# Fitting a minibinder to an SCP2 domain

The surface this binder covers is a mostly helical patch on an SCP2 domain-containing protein from Myxococcota. Valine, isoleucine and leucine side chains make much of it greasy, with charged and polar groups alongside.

The target sequence: MSDALPVYWTPGFTDVFIDALSKDPAFQKASRSLEQTIVLRCLDTPRGTDVLVAYQIDRGRVSCAEFAEEPAPSSLRDRPFDKATTLGRSTAPFDFWVKLDKGEVGVIDVITSPDYQLEGSKLKILRYIKAFTRMGDVAKELPKRYA

The starting binder: NKKEIKEFIALHIEQLKDEGVSEKDLKYIRKNLEKIEKRAKSDEEFEKDFVEFMKEFKREAEKNQ

Backbone model:
């Protein structure tokens, strides 16, 4: 095996990430009142796929409710947003997610970029910005490969 | 609810500060978001105007660099 590091936007990375989040004291504190599902979608990965991950957050604990990967462009892009069960859903191309992970773009870019789609109540989502920022920071700190 | 919107503004400003946005720009953004909060008739109206303001801010910042 040529590489022991998990690849960004794969099940291997997702498993390491949810374990790290569930053990992170800053994330536990920031998410203490958060009992919600969030959905993240990554379009056009280097594998020629789209990926959807549904994270269930239960006051500091994180689990993966769904990991789906399909050849791009996929039916994952056409799934309806379930506002009854989902706090928010974010969709962006792989390249945008990589820029976020590297710190090359920030919250202004998330709000303003045509490449980034945020569905759900912005007020409710951004009220938990410390939790989601810490989630991003944990992801940044994890060893990974982008391709 | 106005309390939630005011908390949102404070959290957004704090995040921008952590990302290195200048104090001059933070004051400008806060002032405008407070105006948007005062005139908004609903959470949805605030959210729409918030996004449009942040788009305008980014566009002007890029033009002046």
């Amino acid at each position: 095996m040529s590489d022991a590091l998990p690849v960004y936007w794969t099940p291997g990375f997702t498993d390491v990430f949810i374990d790290a989040l569930s053990k992170d004291p800053a994330f536990q504190k920031a998410s203490r009142s958060l009992e919600q599902t969030i959905v993240l979608r990554c379009l056009d990965t280097p594998r020629g796929t789209d990926v959807l991950v549904a994270y269930q957050i239960d006051r500091g604990r994180v689990s993966c409710a769904e990991f789906a990967e399909e050849p791009a462009p996929s039916s994952l892009r056409d799934r309806p947003f379930d506002k009854a069960t989902t706090l928010g859903r974010s969709t962006a191309p792989f390249d945008f997610w990589v820029k976020l992970d590297k710190g090359e773009v920030g919250v202004i870019d998330v709000i303003t970029s045509p490449d980034y789609q945020l569905e759900g109540s912005k007020l409710k989502i951004l009220r938990y910005i410390k939790a989601f920022t810490r989630m991003g920071d944990v992801a940044k700190e994890l060893p990974k490969r982008y391709a | 609810n106005k309390k939630e919107i005011k908390e949102f503004i404070a959290l957004h400003i704090e995040q921008l500060k952590d990302e290195g946005v200048s104090e001059k720009d933070l004051k400008y953004i806060r002032k405008n978001l407070e105006k948007i909060e005062k005139r908004a008739k609903s959470d949805e109206e605030f959210e729409k105007d918030f996004v449009e303001f942040m788009k305008e801010f980014k566009r002007e910042a890029e033009k002046n660099q």

The binder has 65 residues, so every residue numbered above 100 here belongs to the target. At the start, binder helix 1 runs from L123 and R127 across to V107, while helix 3 reaches from S121 to I108 and D109.

All structures and changes in binding here come from computation, not measurement. Each variant is built on the best design so far, called the reference, and compared with it.

## The edges of the patch

Applied to the starting binder, D to N at position 25 and D to E at position 43 are predicted to be neutral for binding. Position 25, on helix 2, makes no lasting target contact in either form. On helix 3, E43 rests against L123 just as the shorter D43 does. The reference stays.

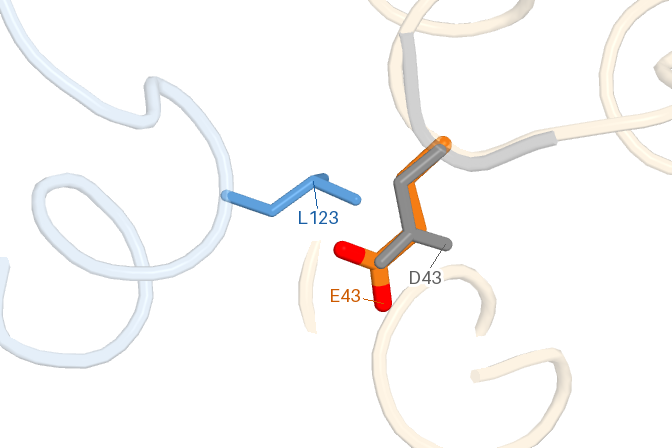
D to E at position 43 beside L123, with the old side chain gray, the new one orange and the target blue. Each close-up shows one of several predicted models, with close polar atoms joined by dashes; a bond that most other predictions lack is treated as absent in the text.

Set against the reference, a variant with E to Q at position 14 and V to F at position 21 is predicted to bind far worse. Neutral Q14 gives up the salt bridge to K130, while the loop residue at 21 goes from grazing I108 to pressing on it. The E7 bridge to R127 and Q15's packing on T133 also disappear, so the bulky ring may disturb how helix 1 sits. Neither mutation is kept.

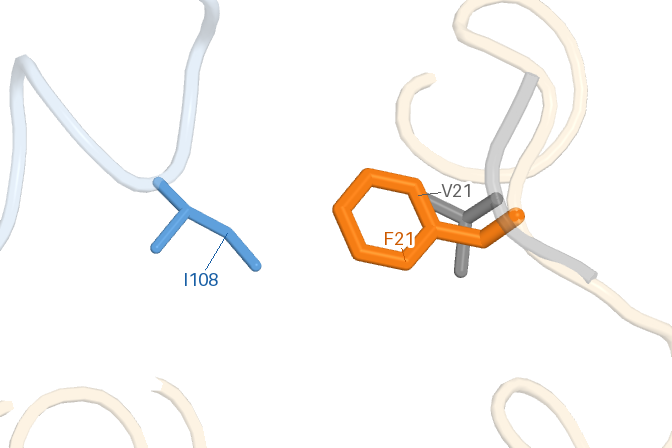
V to F at position 21, next to target I108.

With L to E at position 11 and E to K at position 19, the modelled interaction loses much of its strength. In the reference, L11 lies against R127 and E19 hydrogen-bonds to the backbone of V107. The variant has no reliable placement and is dropped. Lysine cannot accept a backbone hydrogen bond as glutamate can, which is one plausible cause.

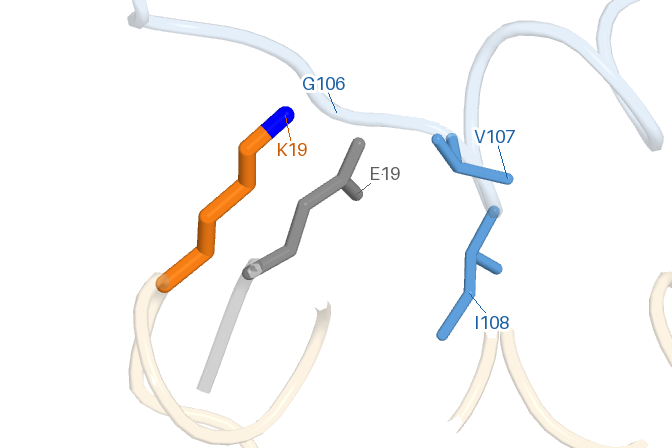
E to K at position 19, with target G106, V107 and I108.

## Around L123 and R127

For E to R at position 7 and F to V at position 8, the forecast is little change in affinity. R7 replaces a salt bridge to R127 with a nearby like charge, while the smaller V8 still reaches L123 and L126. Apparently neither that bridge nor the aromatic ring is essential here. The reference is unchanged.

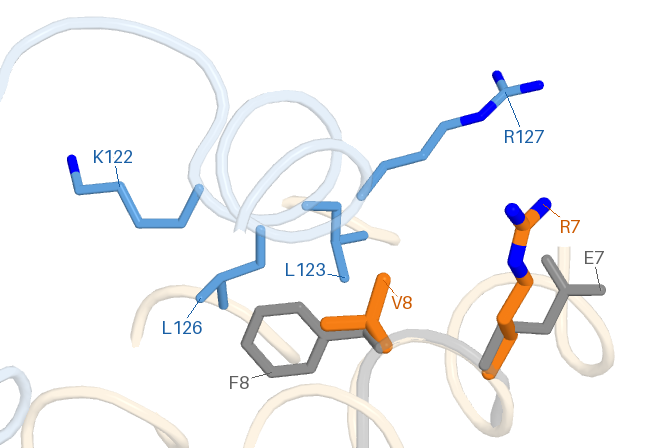
F to V at position 8 and E to R at position 7, near target L123, L126 and R127.

D to E at position 43, now paired with A to Q at position 61, is predicted to benefit binding. The mutated residues' contacts do not explain it: E43 leaves L123, and position 61 has no stable contact before or after. Elsewhere, E4 and E7 replace I5 and F8 against L123, and L11 gains L126. Both mutations enter the reference.

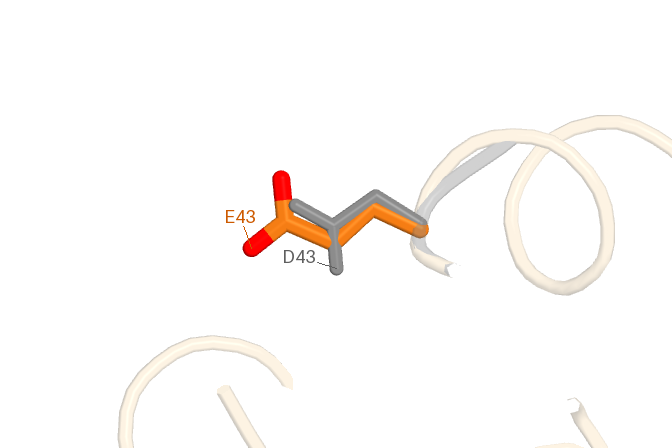
D to E at position 43, with the old binder overlaid on the new pose.

Compared with this new reference, E to W at position 7 with E to M at position 19 gives far inferior predicted binding. The mutations remove the carboxylates that meet R127 and the V107 backbone. No dependable bound structure emerges, so the new side chains' contacts are unknown, and the variant is discarded.

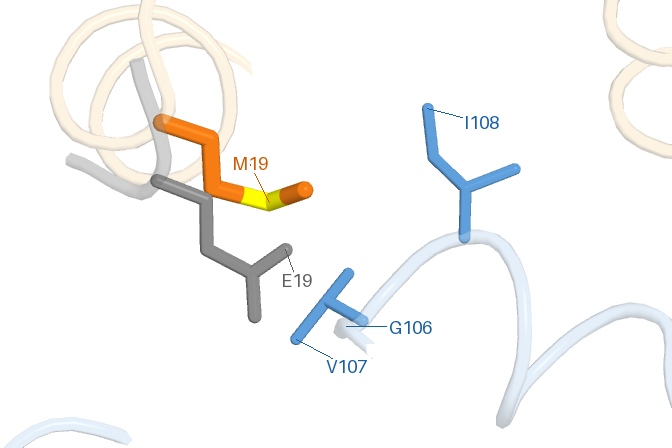
E to M at position 19, with target G106, V107 and I108.

The computed interaction weakens with E to I at position 4 and F to L at position 8. I4 loses the glutamate's contact with L123 and only brushes R127. L8 touches L123 and R127 as well as L126, but L11 leaves L126 and H12 leaves I111. Extra packing at one position may come at its neighbors' expense. The reference stands.

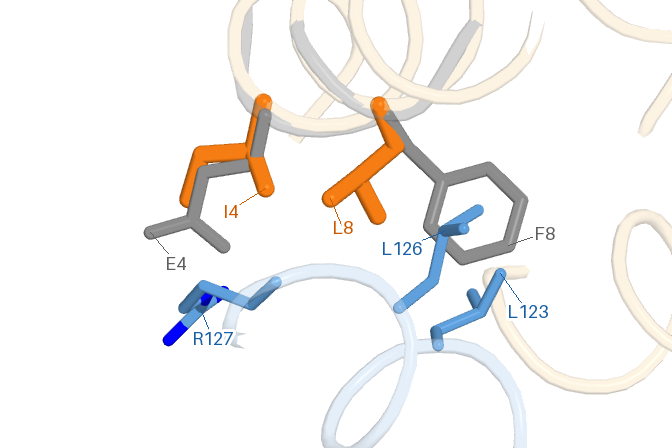
F to L at position 8 and E to I at position 4 near target L123, L126 and R127, with the old binder overlaid on the new pose.

E to I at position 4 with E to K at position 7 is flagged for a large predicted loss of affinity. I4 still meets L123, but K7 holds neither L123 nor R127. Removing both acids near an arginine may cost more than the earlier charge reversal at position 7, which left E4 intact. The pair is dropped.

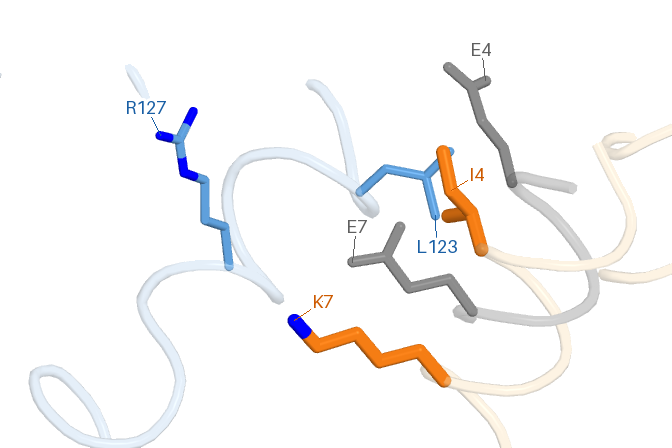
E to I at position 4 and E to K at position 7, with target L123 and R127.

## The V107 backbone and the charged rim

L to I at position 11 and E to D at position 19 are predicted to be detrimental to binding. I11 keeps L126 but trades R127 for I129, and E7 loses its salt bridge. D19 retains the hydrogen bond to V107 but no longer touches G106. Its shorter reach may tug on the helix, though either mutation could be responsible. Neither is retained.

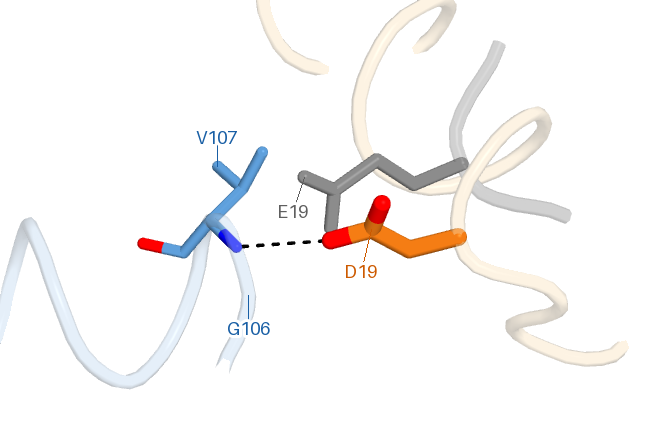
E to D at position 19, beside target G106 and V107.

Against the reference, E to K at position 47 with K to V at position 58 is computed to bind far worse. The reference pairs E47 with K122 and K58 with D109. The variant docks differently, with K47 at D109 and V58 against L123, L126 and R127. The original charges, which are kept, probably help orient helix 3.

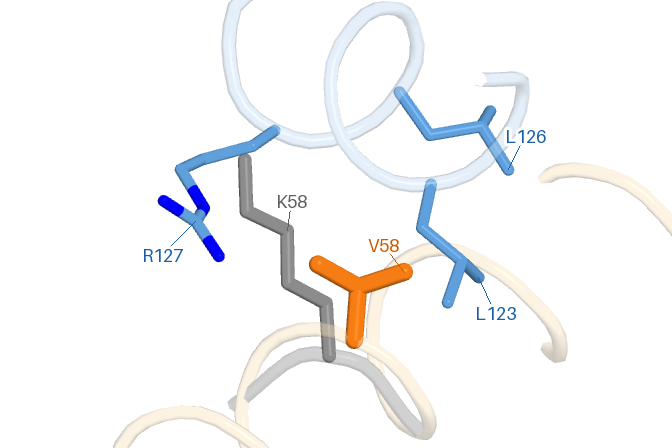
K to V at position 58 near target L123, L126 and R127, with the old binder overlaid on the new pose.

With L to A at position 11 and E to P at position 19, the predicted interaction is much weaker. A11 loses the leucine's hold on L126 and R127. Proline, which tends to disrupt helices, cannot reproduce the glutamate's hydrogen bond. The binder slides, putting P19 against E104 and V105 while D18 takes over the V107 backbone. This variant is also set aside.

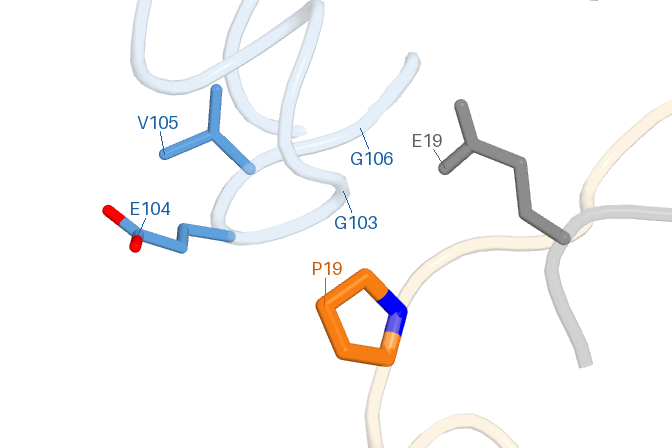
E to P at position 19 near target E104, V105 and G106, with the old binder overlaid on the new pose.

## The hydrophobic center at I111 and L126

For F to A at position 8 and H to M at position 12, the prediction signals an affinity gain. A8 only skims L123 and L126, while M12 keeps the histidine's contacts with I111 and L126. A nonpolar side chain plausibly suits those partners better, though E4 also gains a salt bridge to R127 and the mutations are not separated. Both carry forward.

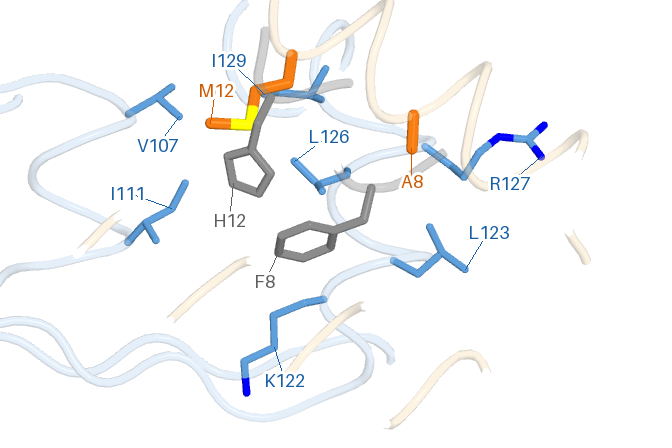
H to M at position 12 and F to A at position 8, with target residues including I111, L123 and L126.

Applied to that design, M to F at position 12 and E to D at position 62 are expected to improve binding. F12 keeps I111 and L126 and adds V107, which L16 relinquishes. Position 62 has no persistent contact either way, so the ring's broader coverage is the likelier explanation. This becomes the reference.

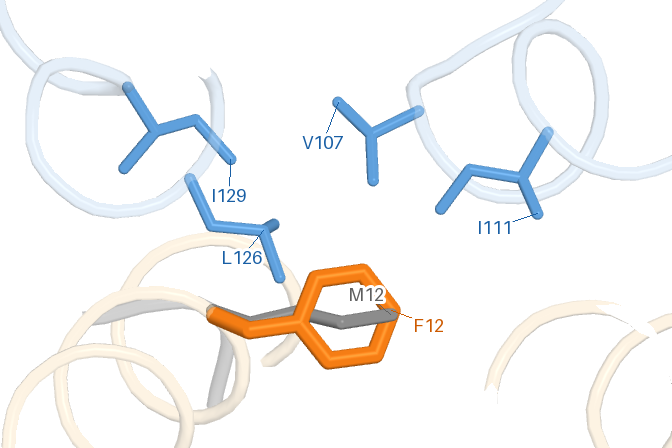
M to F at position 12, among target V107, I111, L126 and I129.

## The K130 flank and helix 3

Set beside the reference, E to K at position 14 with L to V at position 16 is indistinguishable in predicted binding. V16 still meets I108, while K14 loses the salt bridge to K130. That bridge seems dispensable, which points toward F21 in the earlier loss involving Q14. The reference holds.

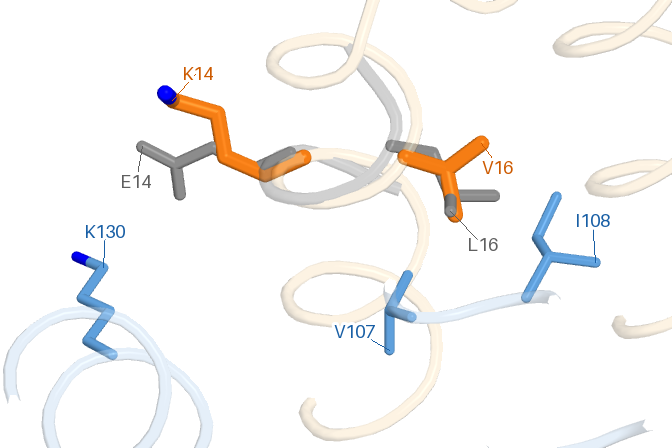
L to V at position 16 and E to K at position 14, with target V107, I108 and K130.

The modelled interaction keeps its strength with E to D at position 43 and D to E at position 62. Both restore starting residues. Either acid at 43 touches L123, and neither at 62 engages the target. This suggests that Q61 and F12 matter more than the mutations they arrived with. The reversions are not adopted.

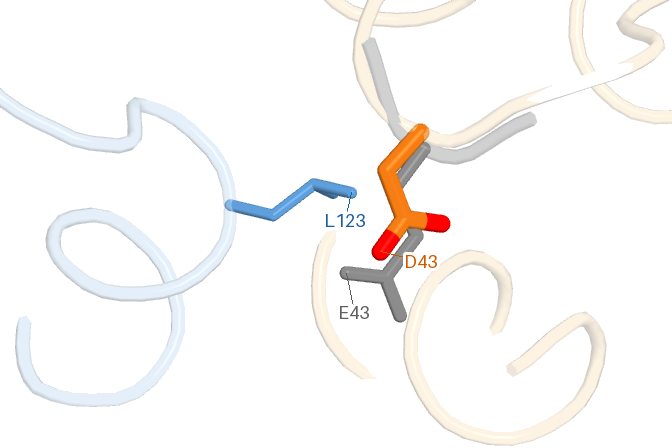
E to D at position 43, next to target L123.

L to E at position 11 with F to W at position 46 registers as roughly neutral for predicted affinity. E11 gives up packing on R127 and K130 for glancing contacts, while position 46 goes from brushing L123 to resting on L126. The effects may offset each other, but tolerance of E11 casts further suspicion on K19 in their earlier pairing. The reference remains.

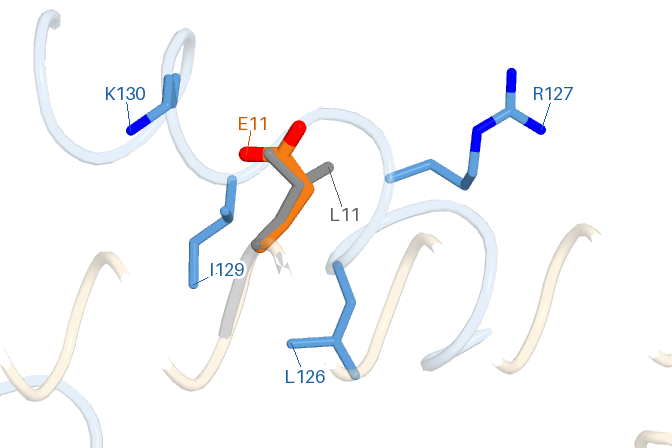
L to E at position 11, with target L126, R127, I129 and K130.

E to Y at position 47 and F to W at position 50 are predicted to harm binding. In this reference, E47 hydrogen-bonds to S121 and the backbone of K122 and L123, whereas Y47 merely leans on K122. W50 keeps I111 and L126, but F12 loses L126. Lost hydrogen bonds and crowding could both contribute, and neither mutation is kept.

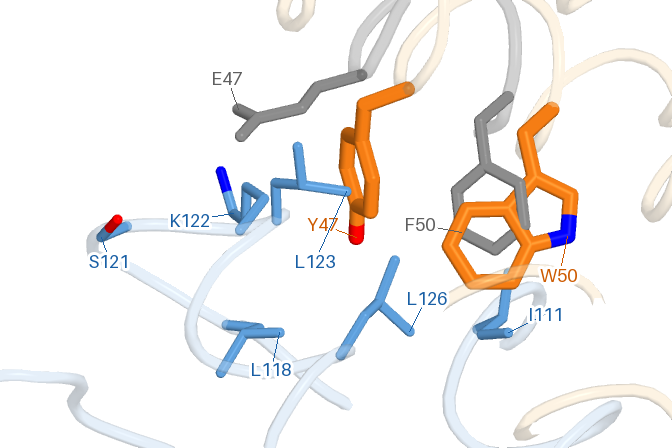
E to Y at position 47 and F to W at position 50, with target residues including I111, S121, K122 and L126.

## What this surface asks of a binder

The best design carries A8, F12, E43, Q61 and D62, and is predicted to bind far better than the start.

Its sequence: NKKEIKEAIALFIEQLKDEGVSEKDLKYIRKNLEKIEKRAKSEEEFEKDFVEFMKEFKREQDKNQ

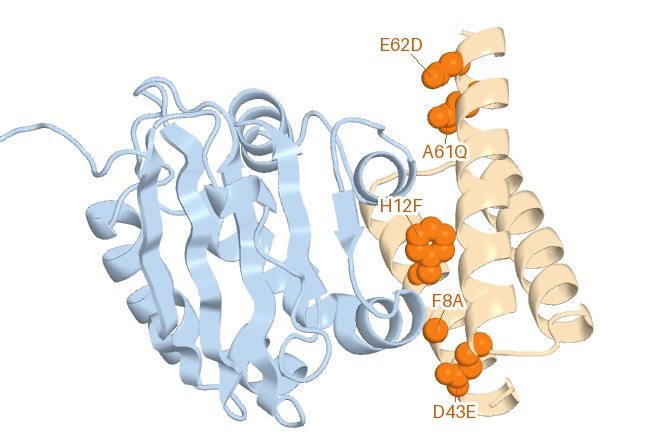
The final complex, with the target pale blue, the binder pale orange and side chains that differ from the start as orange spheres.

The predictions favor a hydrophobic center, with a large nonpolar residue at position 12 spanning V107, I111 and L126. L16, F50 and M54 complete the cover over I108, I111 and L126. Position 8 can be small, and positions 11, 14 and 43 tolerate some change.

Around that center, they favor glutamate at 19 for the V107 backbone, glutamate at 47 for S121 through L123, lysine at 58 opposite D109, and an acid at 4 or 7 near R127. Every variant that replaces E4, E19 or E47 is predicted to bind worse, although always with a second mutation present. The changes to avoid are stripping those acids, disrupting the charge pairs of helix 3 and, more tentatively, adding bulk at position 21.